Engineer: The target is an anti-sigma factor antagonist from Streptosporangiaceae, possibly one domain of it: MTVLAPAPSGGADVLTVATVHLTGEIDVFTSHALRRRLMRALPAGAGLLIVDLSAVSFCDASGLAVLVGIQRRARPRGVALTLKAPRPLMTTLLRVTGLDRVLTVVP

The starting nanobody, numbered sequentially along its chain, is: EVQLVESGGGLVQPGGSLRLSCAASGFTVGDYDMYWVRQAPGKGLEWVSEINGRDGKTKYPQSVRGRFTISRDNAKNTLYLQMNSLRPEDTAVYYCAKDGESYTYGDIEQTKLVRGQGTLVTVSS

This is the structural model for those sequences.
């Protein structure tokens, strides 16, 4: 039996915030699994997907492509993708690629 | 019953300012992380500010940093968003949202936020 978490009562609207905590390296060998994992985490309706990067040590172009692709899949659902707490190397990578202006990044 | 009522939206010219309010009932705003999120026509939700319930620390995405300020008045149980230097791309329905319970499904953590009905901000010449 699959039991979903209780929804708020009383007719108030609800936003789902899903958080995925990534670790280690994101590269061509891990990117396919990451894409599938983030696709499973996307809220079905309006909401937020937070990708916690605080434990991510490395990310290459394939990892960045996954994140951009997830954002494109999130938009039709009304889901916003937010990258949280990238380490300095990842912050620099996002800045030099210009993706810090395409993807939402928070400390 | 938790309720959030946003107000203060309207039509404003580029470069102008607005202050949004979110009157809360059924809980104390100072006890929870609170958020402002927005949805532009035809686009997905965008997080625009957060205030931590315990320490009051605020966070903003780069798109609004330096222009938007979240604050709260615990005596009035009200959350605010001061929006300055408004741009046409800030046009959206703005929602106040309250943090809720978190659930874990494997390596995914989910939280159901409660939001109000929203208030429309239109930035146009």
């Amino acid at each position: 039996m699959t039991v979903l978490a209780p929804a708020p009562s009383g007719g108030a609207d609800v936003l789902t915030v899903a958080t995925v905590h990534l670790t280690g390296e994101i590269d061509v060998f891990t990117s396919h699994a990451l894409r599938r994992r983030l696709m499973r985490a996307l809220p079905a309706g309006a909401g937020l997907l937070i990708v916690d990067l605080s434990a991510v040590s490395f990310c290459d172009a394939s990892g960045l492509a996954v994140l951009v692709g997830i954002q494109r899949r999130a938009r039709p659902r009304g889901v916003a993708l937010t990258l949280k707490a990238p380490r300095p190397l990842m912050t620099t990578l996002l800045r030099v690629t210009g993706l810090d202006r395409v993807l939402t990044v928070v400390p | 019953e938790v309720q959030l009522v946003e107000s203060g939206g309207g039509l404003v010219q580029p470069g102008g300012s607005l202050r949004l309010s979110c009157a809360a009932s059924g809980f104390t705003v100072g006890d929870y992380d609170m958020y402002w999120v927005r949805q532009a026509p035809g686009k997905g939700l965008e997080w625009v500010s957060e205030i931590n319930g315990r320490d009051g620390k605020t966070k903003y995405p780069q798109s609004v940093r330096g222009r938007f300020t979240i604050s709260r008045d615990n005596a009035k149980n009200t959350l605010y968003l001061q929006m300055n230097s408004l741009r046409p791309e800030d046009t959206a329905v703005y929602y106040c949202a309250k943090d809720g319970e978190s659930y874990t499904y494997g390596d995914i953590e989910q939280t159901k936020l409660v939001r109000g009905q929203g208030t429309l901000v239109t930035v146009s010449s």

Analyst: All structures and outcomes here are computed rather than measured, so every statement about binding is a prediction.

Engineer: What does L113→V, in the binder's CDR3, do?

Analyst: It is expected to hurt. L113 makes a backbone hydrogen bond with target L15 and rests against target V17. The variant has no reliable modelled position on the target, so I can only infer that the shorter valine fits poorly. Leucine stays.

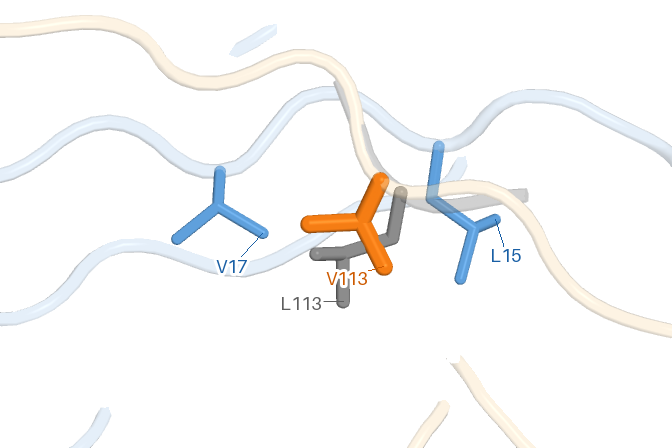
L113→V beside target L15 and V17, with the old side chain gray, the new one orange and target residues blue. Only one of the repeated predictions is pictured each time, with dashes for its possible hydrogen bonds; some don't hold up in repeat predictions, and the text doesn't count them.

Engineer: And Y105→K, also in CDR3?

Analyst: That should make little difference. The tyrosine only grazes target L4, and lysine finds no lasting partner. Binder Q110 also loses contact with target T16, at no evident cost. The swap is not kept.

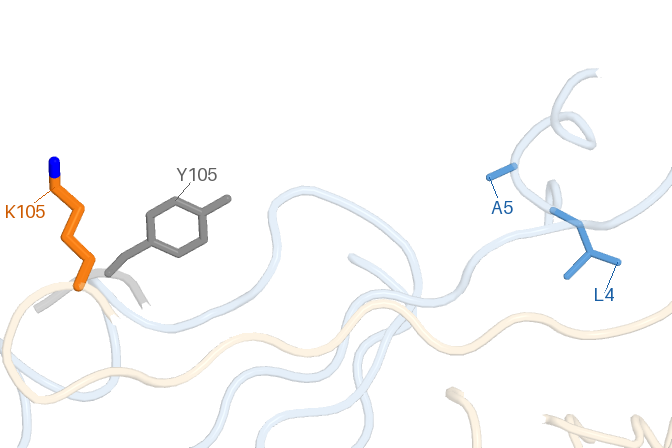
Y105→K near target L4 and A5.

Engineer: What about Y103→R in the same loop?

Analyst: No real change is expected. Y103 lies against target P6, while arginine makes no stable contact, which suggests that this ring-to-proline contact contributes little. The starting sequence remains the best design so far.

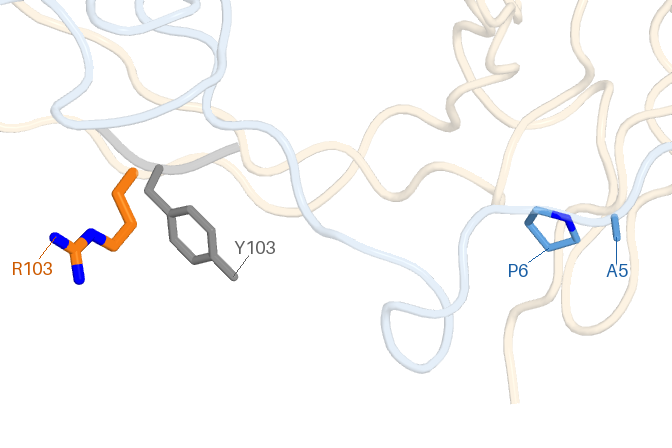
Y103→R near target A5 and P6.

Engineer: How does Q110→Y, further along CDR3, fare?

Analyst: This swap is expected to help. Glutamine touches target T16 and A18. Tyrosine keeps only A18, but binder I108 now reaches target V20. The ring may cover the small, nonpolar alanine better and settle the neighbouring loop. Y110 is carried forward.

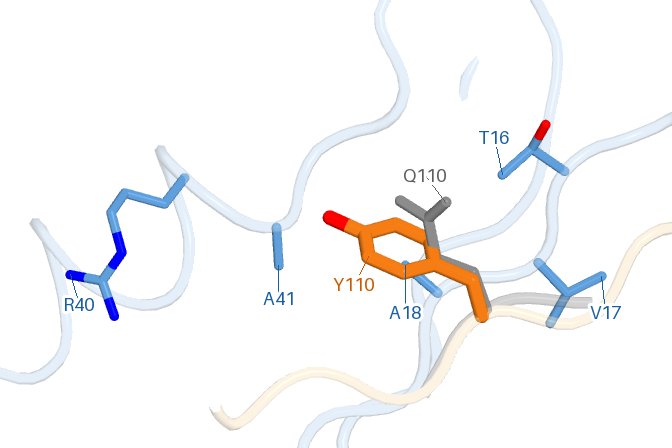
Q110→Y among target T16, V17, A18, R40 and A41.

Engineer: With that in place, what about L113→Y?

Analyst: I expect it to hurt. Tyrosine preserves the backbone bond to target L15 and the contact with target V17, but binder R115 no longer leans on target L15. The larger ring may disturb the local fit, and leucine is retained.

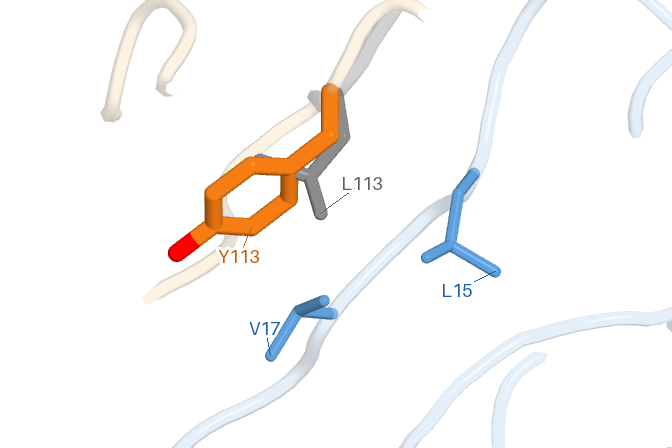
L113→Y beside target L15 and V17.

Engineer: What happens with D107→Y/Y110→M, both in CDR3?

Analyst: The pair is expected to hurt badly. Beforehand, D107 forms salt bridges with target R37 and R40, and Y110 covers target A18. Afterward, the binder cannot be placed with confidence. Losing the negative charge is a plausible cause, but the swaps cannot be judged separately. Neither is kept.

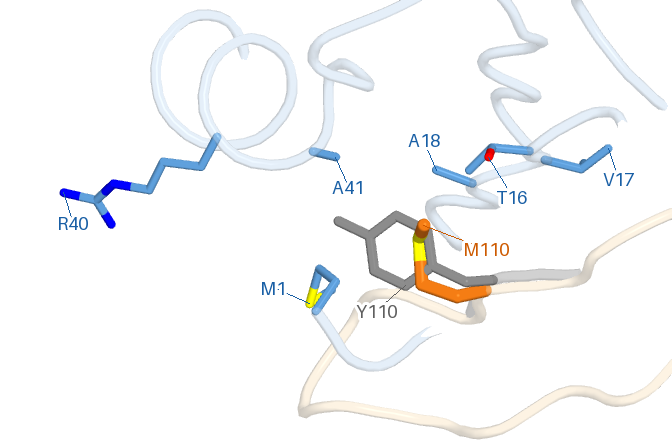
Y110→M with target residues including T16, A18, R40 and A41.

Engineer: And K112→I in CDR3?

Analyst: It is expected to help, and it joins the best design so far. Lysine touches target V14 and hydrogen-bonds to target T16, whereas isoleucine lies against both. A branched, nonpolar side chain may suit this face of the target strand, though removing the positive charge could matter too.

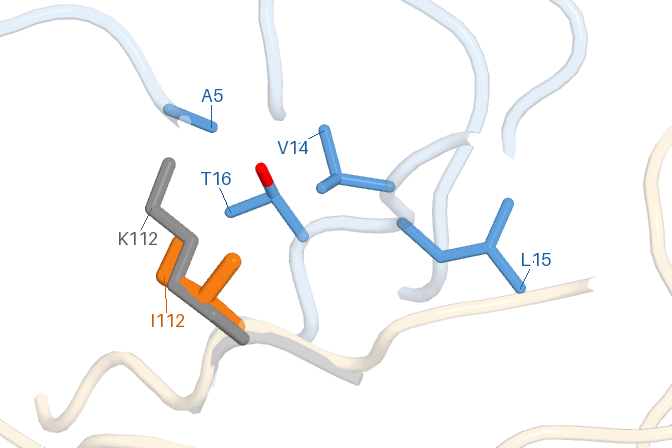
K112→I near target A5, V14, L15 and T16.

Engineer: What does E109→Y do in that stretch?

Analyst: The prediction is essentially unchanged. Both residues make a backbone hydrogen bond with target T19, and the ring's added contact with that threonine brings no clear gain. The main chain appears to do the work here. E109 stays.

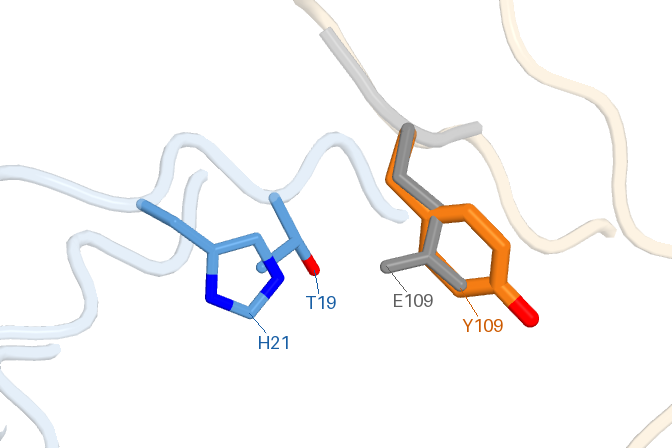
E109→Y beside target T19 and H21.

Engineer: How about the CDR3 pair I108→V/I112→E?

Analyst: Together they are expected to be neutral. Valine keeps isoleucine's contacts with target V20 and A41 and adds A18. Glutamate holds target V14 but loses T16, and binder D107 loses its salt bridge to target R40. The swaps may offset each other, or position 112 may not strictly need a nonpolar residue. Both isoleucines remain.

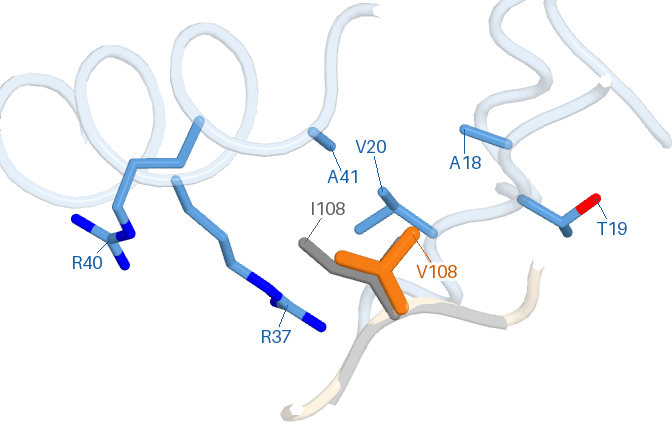
I108→V among target A18, T19, V20, R37, R40 and A41.

Engineer: What about L113→F?

Analyst: Phenylalanine is expected to hurt, so it is set aside. Like leucine, it bonds to the backbone of target L15 and touches target V17. The contacts do not explain the difference.

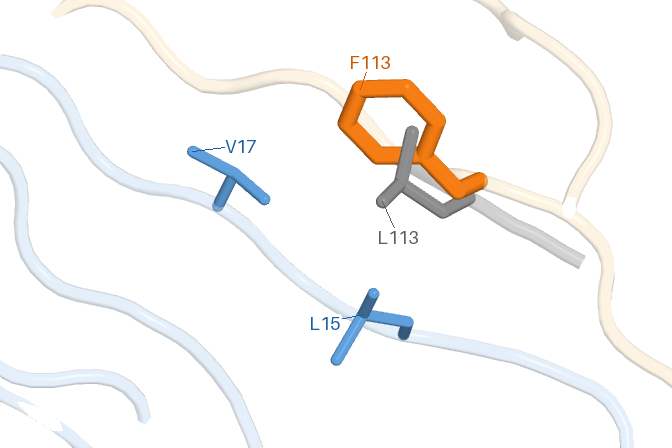
L113→F beside target L15 and V17.

Engineer: And the neighbouring swaps D107→I/I108→R?

Analyst: They are expected to hurt a great deal. D107 pairs with target R37 and R40, and I108 sits against target V20 and A41, but the variant has no dependable bound arrangement. Removing an acid and adding a positive charge near those arginines could cause repulsion, although neither swap is isolated. Both are dropped.

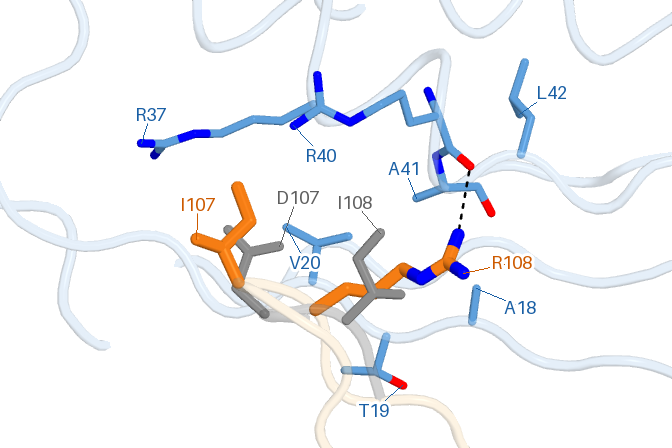
D107→I/I108→R with target residues including V20, R37, R40 and A41.

Engineer: How does L113→V fare now that the binder carries Y110 and I112?

Analyst: Here it is expected to hurt severely. Valine retains the backbone bond to target L15 and the contact with target V17, while binder I112 loses target T16. Branching close to the backbone may shift the adjacent residue, though so small a contact change hardly explains so large a drop. L113 stays.

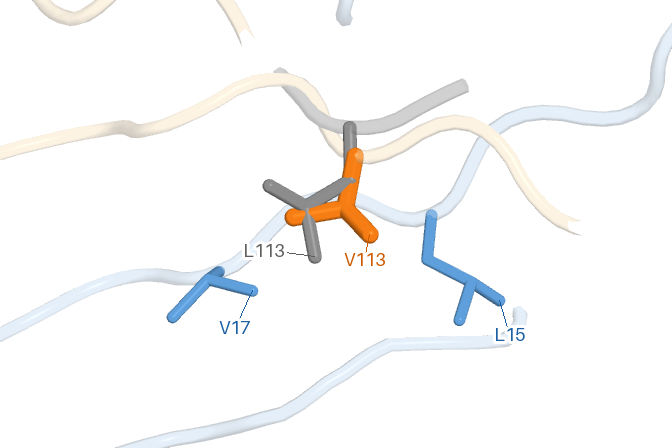
L113→V next to target L15 and V17.

Engineer: What about K59→I/T104→Y, in CDR2 and CDR3 respectively?

Analyst: This variant is expected to help and becomes the best design so far. K59 sits near the similarly charged target K84, whereas isoleucine rests on target P107. T104 has no steady partner, and tyrosine only brushes target H21. Binder Y105 also gains contact with target P6. Trading repulsion for nonpolar contact is a reasonable explanation, but the credit belongs to the pair.

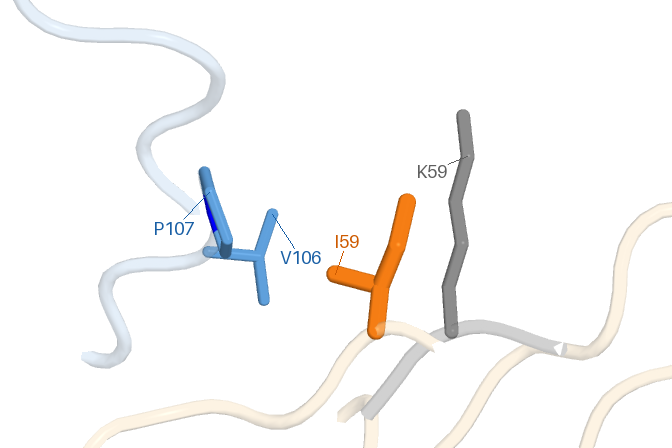
K59→I near target V106 and P107.

Engineer: What does L113→N do?

Analyst: Asparagine is expected to hurt greatly. The backbone bond to target L15 survives, but the contact with target V17 disappears. A small polar amide seems a poor substitute for leucine against that nonpolar side chain, and it is not adopted.

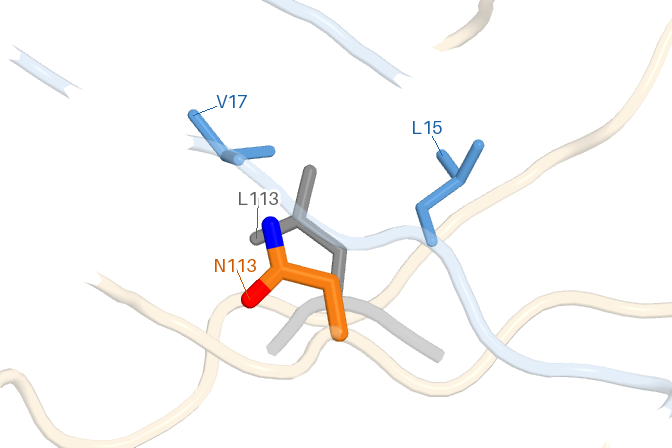
L113→N beside target L15 and V17.

Engineer: And T111→A in CDR3?

Analyst: It should neither help nor hurt. Alanine makes the same backbone hydrogen bond with target V17, so the threonine side chain looks dispensable. Binder Y105 slips off target P6 without a clear penalty. The design keeps T111.

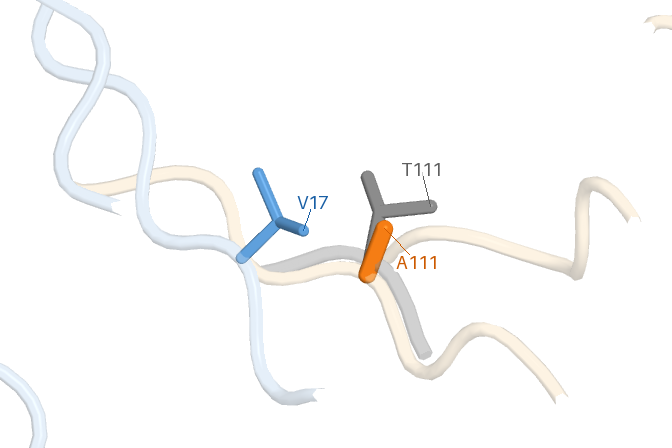
T111→A beside target V17.

Engineer: What if the lysines return, with I59→K/I112→K?

Analyst: That is expected to hurt. K59 exchanges isoleucine's nonpolar contact with target P107 for a hydrogen bond to its backbone, and touches target V106. K112 keeps target V14 but gives up P8 and T16. Binder Y105 also loses target P6, and binder R115 loses target V14. Reduced nonpolar contact may be responsible, though each lysine's share is unknown. The isoleucines stay.

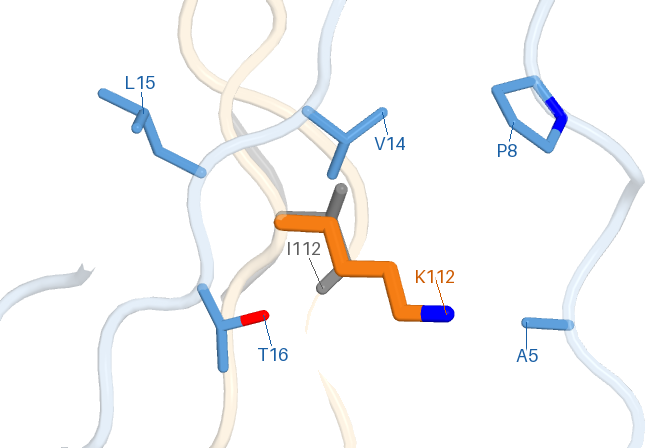
I112→K among target A5, P8, V14, L15 and T16.

Engineer: How about I59→M/D107→W?

Analyst: The combination is expected to hurt substantially and is not kept. Methionine only skims target P107, where isoleucine rests. Tryptophan touches target V20, R37 and R40 but lacks aspartate's salt bridges and its backbone hydrogen bond to R37. Binder I108 also loses target R40. Bulk probably cannot replace charge pairing here, though the methionine may contribute.

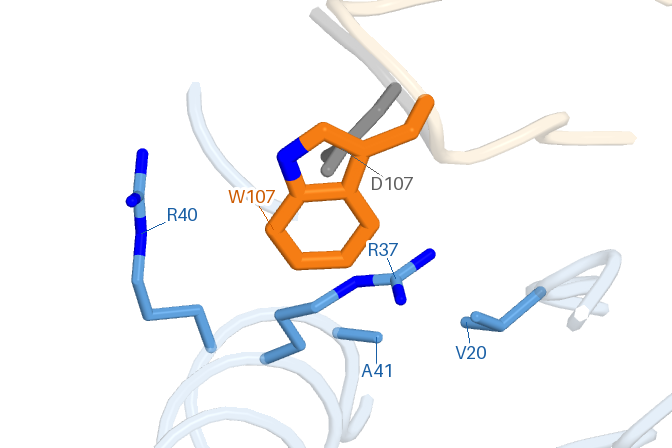
D107→W among target V20, R37, R40 and A41.

Engineer: Which design is best overall?

Analyst: The one carrying K59→I/T104→Y/Q110→Y/K112→I. It is predicted to bind far better than the start, with moderate confidence in its modelled interface: EVQLVESGGGLVQPGGSLRLSCAASGFTVGDYDMYWVRQAPGKGLEWVSEINGRDGKTIYPQSVRGRFTISRDNAKNTLYLQMNSLRPEDTAVYYCAKDGESYYYGDIEYTILVRGQGTLVTVSS

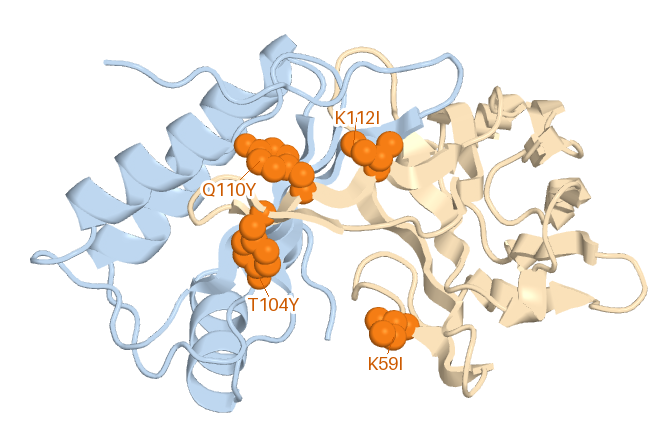
The whole final complex, with the target pale blue, the binder pale orange and side chains that differ from the start as orange spheres.

Engineer: What does this target want from a binder?

Analyst: The predictions favor a binder that runs alongside the target's strand, with binder positions 109, 111, 113 and 115 making backbone hydrogen bonds to target T19, V17, L15 and D13. Positions 109 and 111 tolerate the swaps tried. Position 113 prefers leucine against target V17, over valine, asparagine, phenylalanine or tyrosine.

They also favor tyrosine at 110 over target A18, and isoleucine rather than lysine at 112, against target V14 and T16. From paired swaps only, they point to aspartate at 107 facing target R37 and R40, a branched nonpolar residue at 108 by target A41, and isoleucine at 59 on target P107, accompanied by binder Y104.

The things to avoid are replacing binder L113, giving up the acid at 107, placing positive charge near the target's helical arginines, and restoring the lysines at 59 and 112.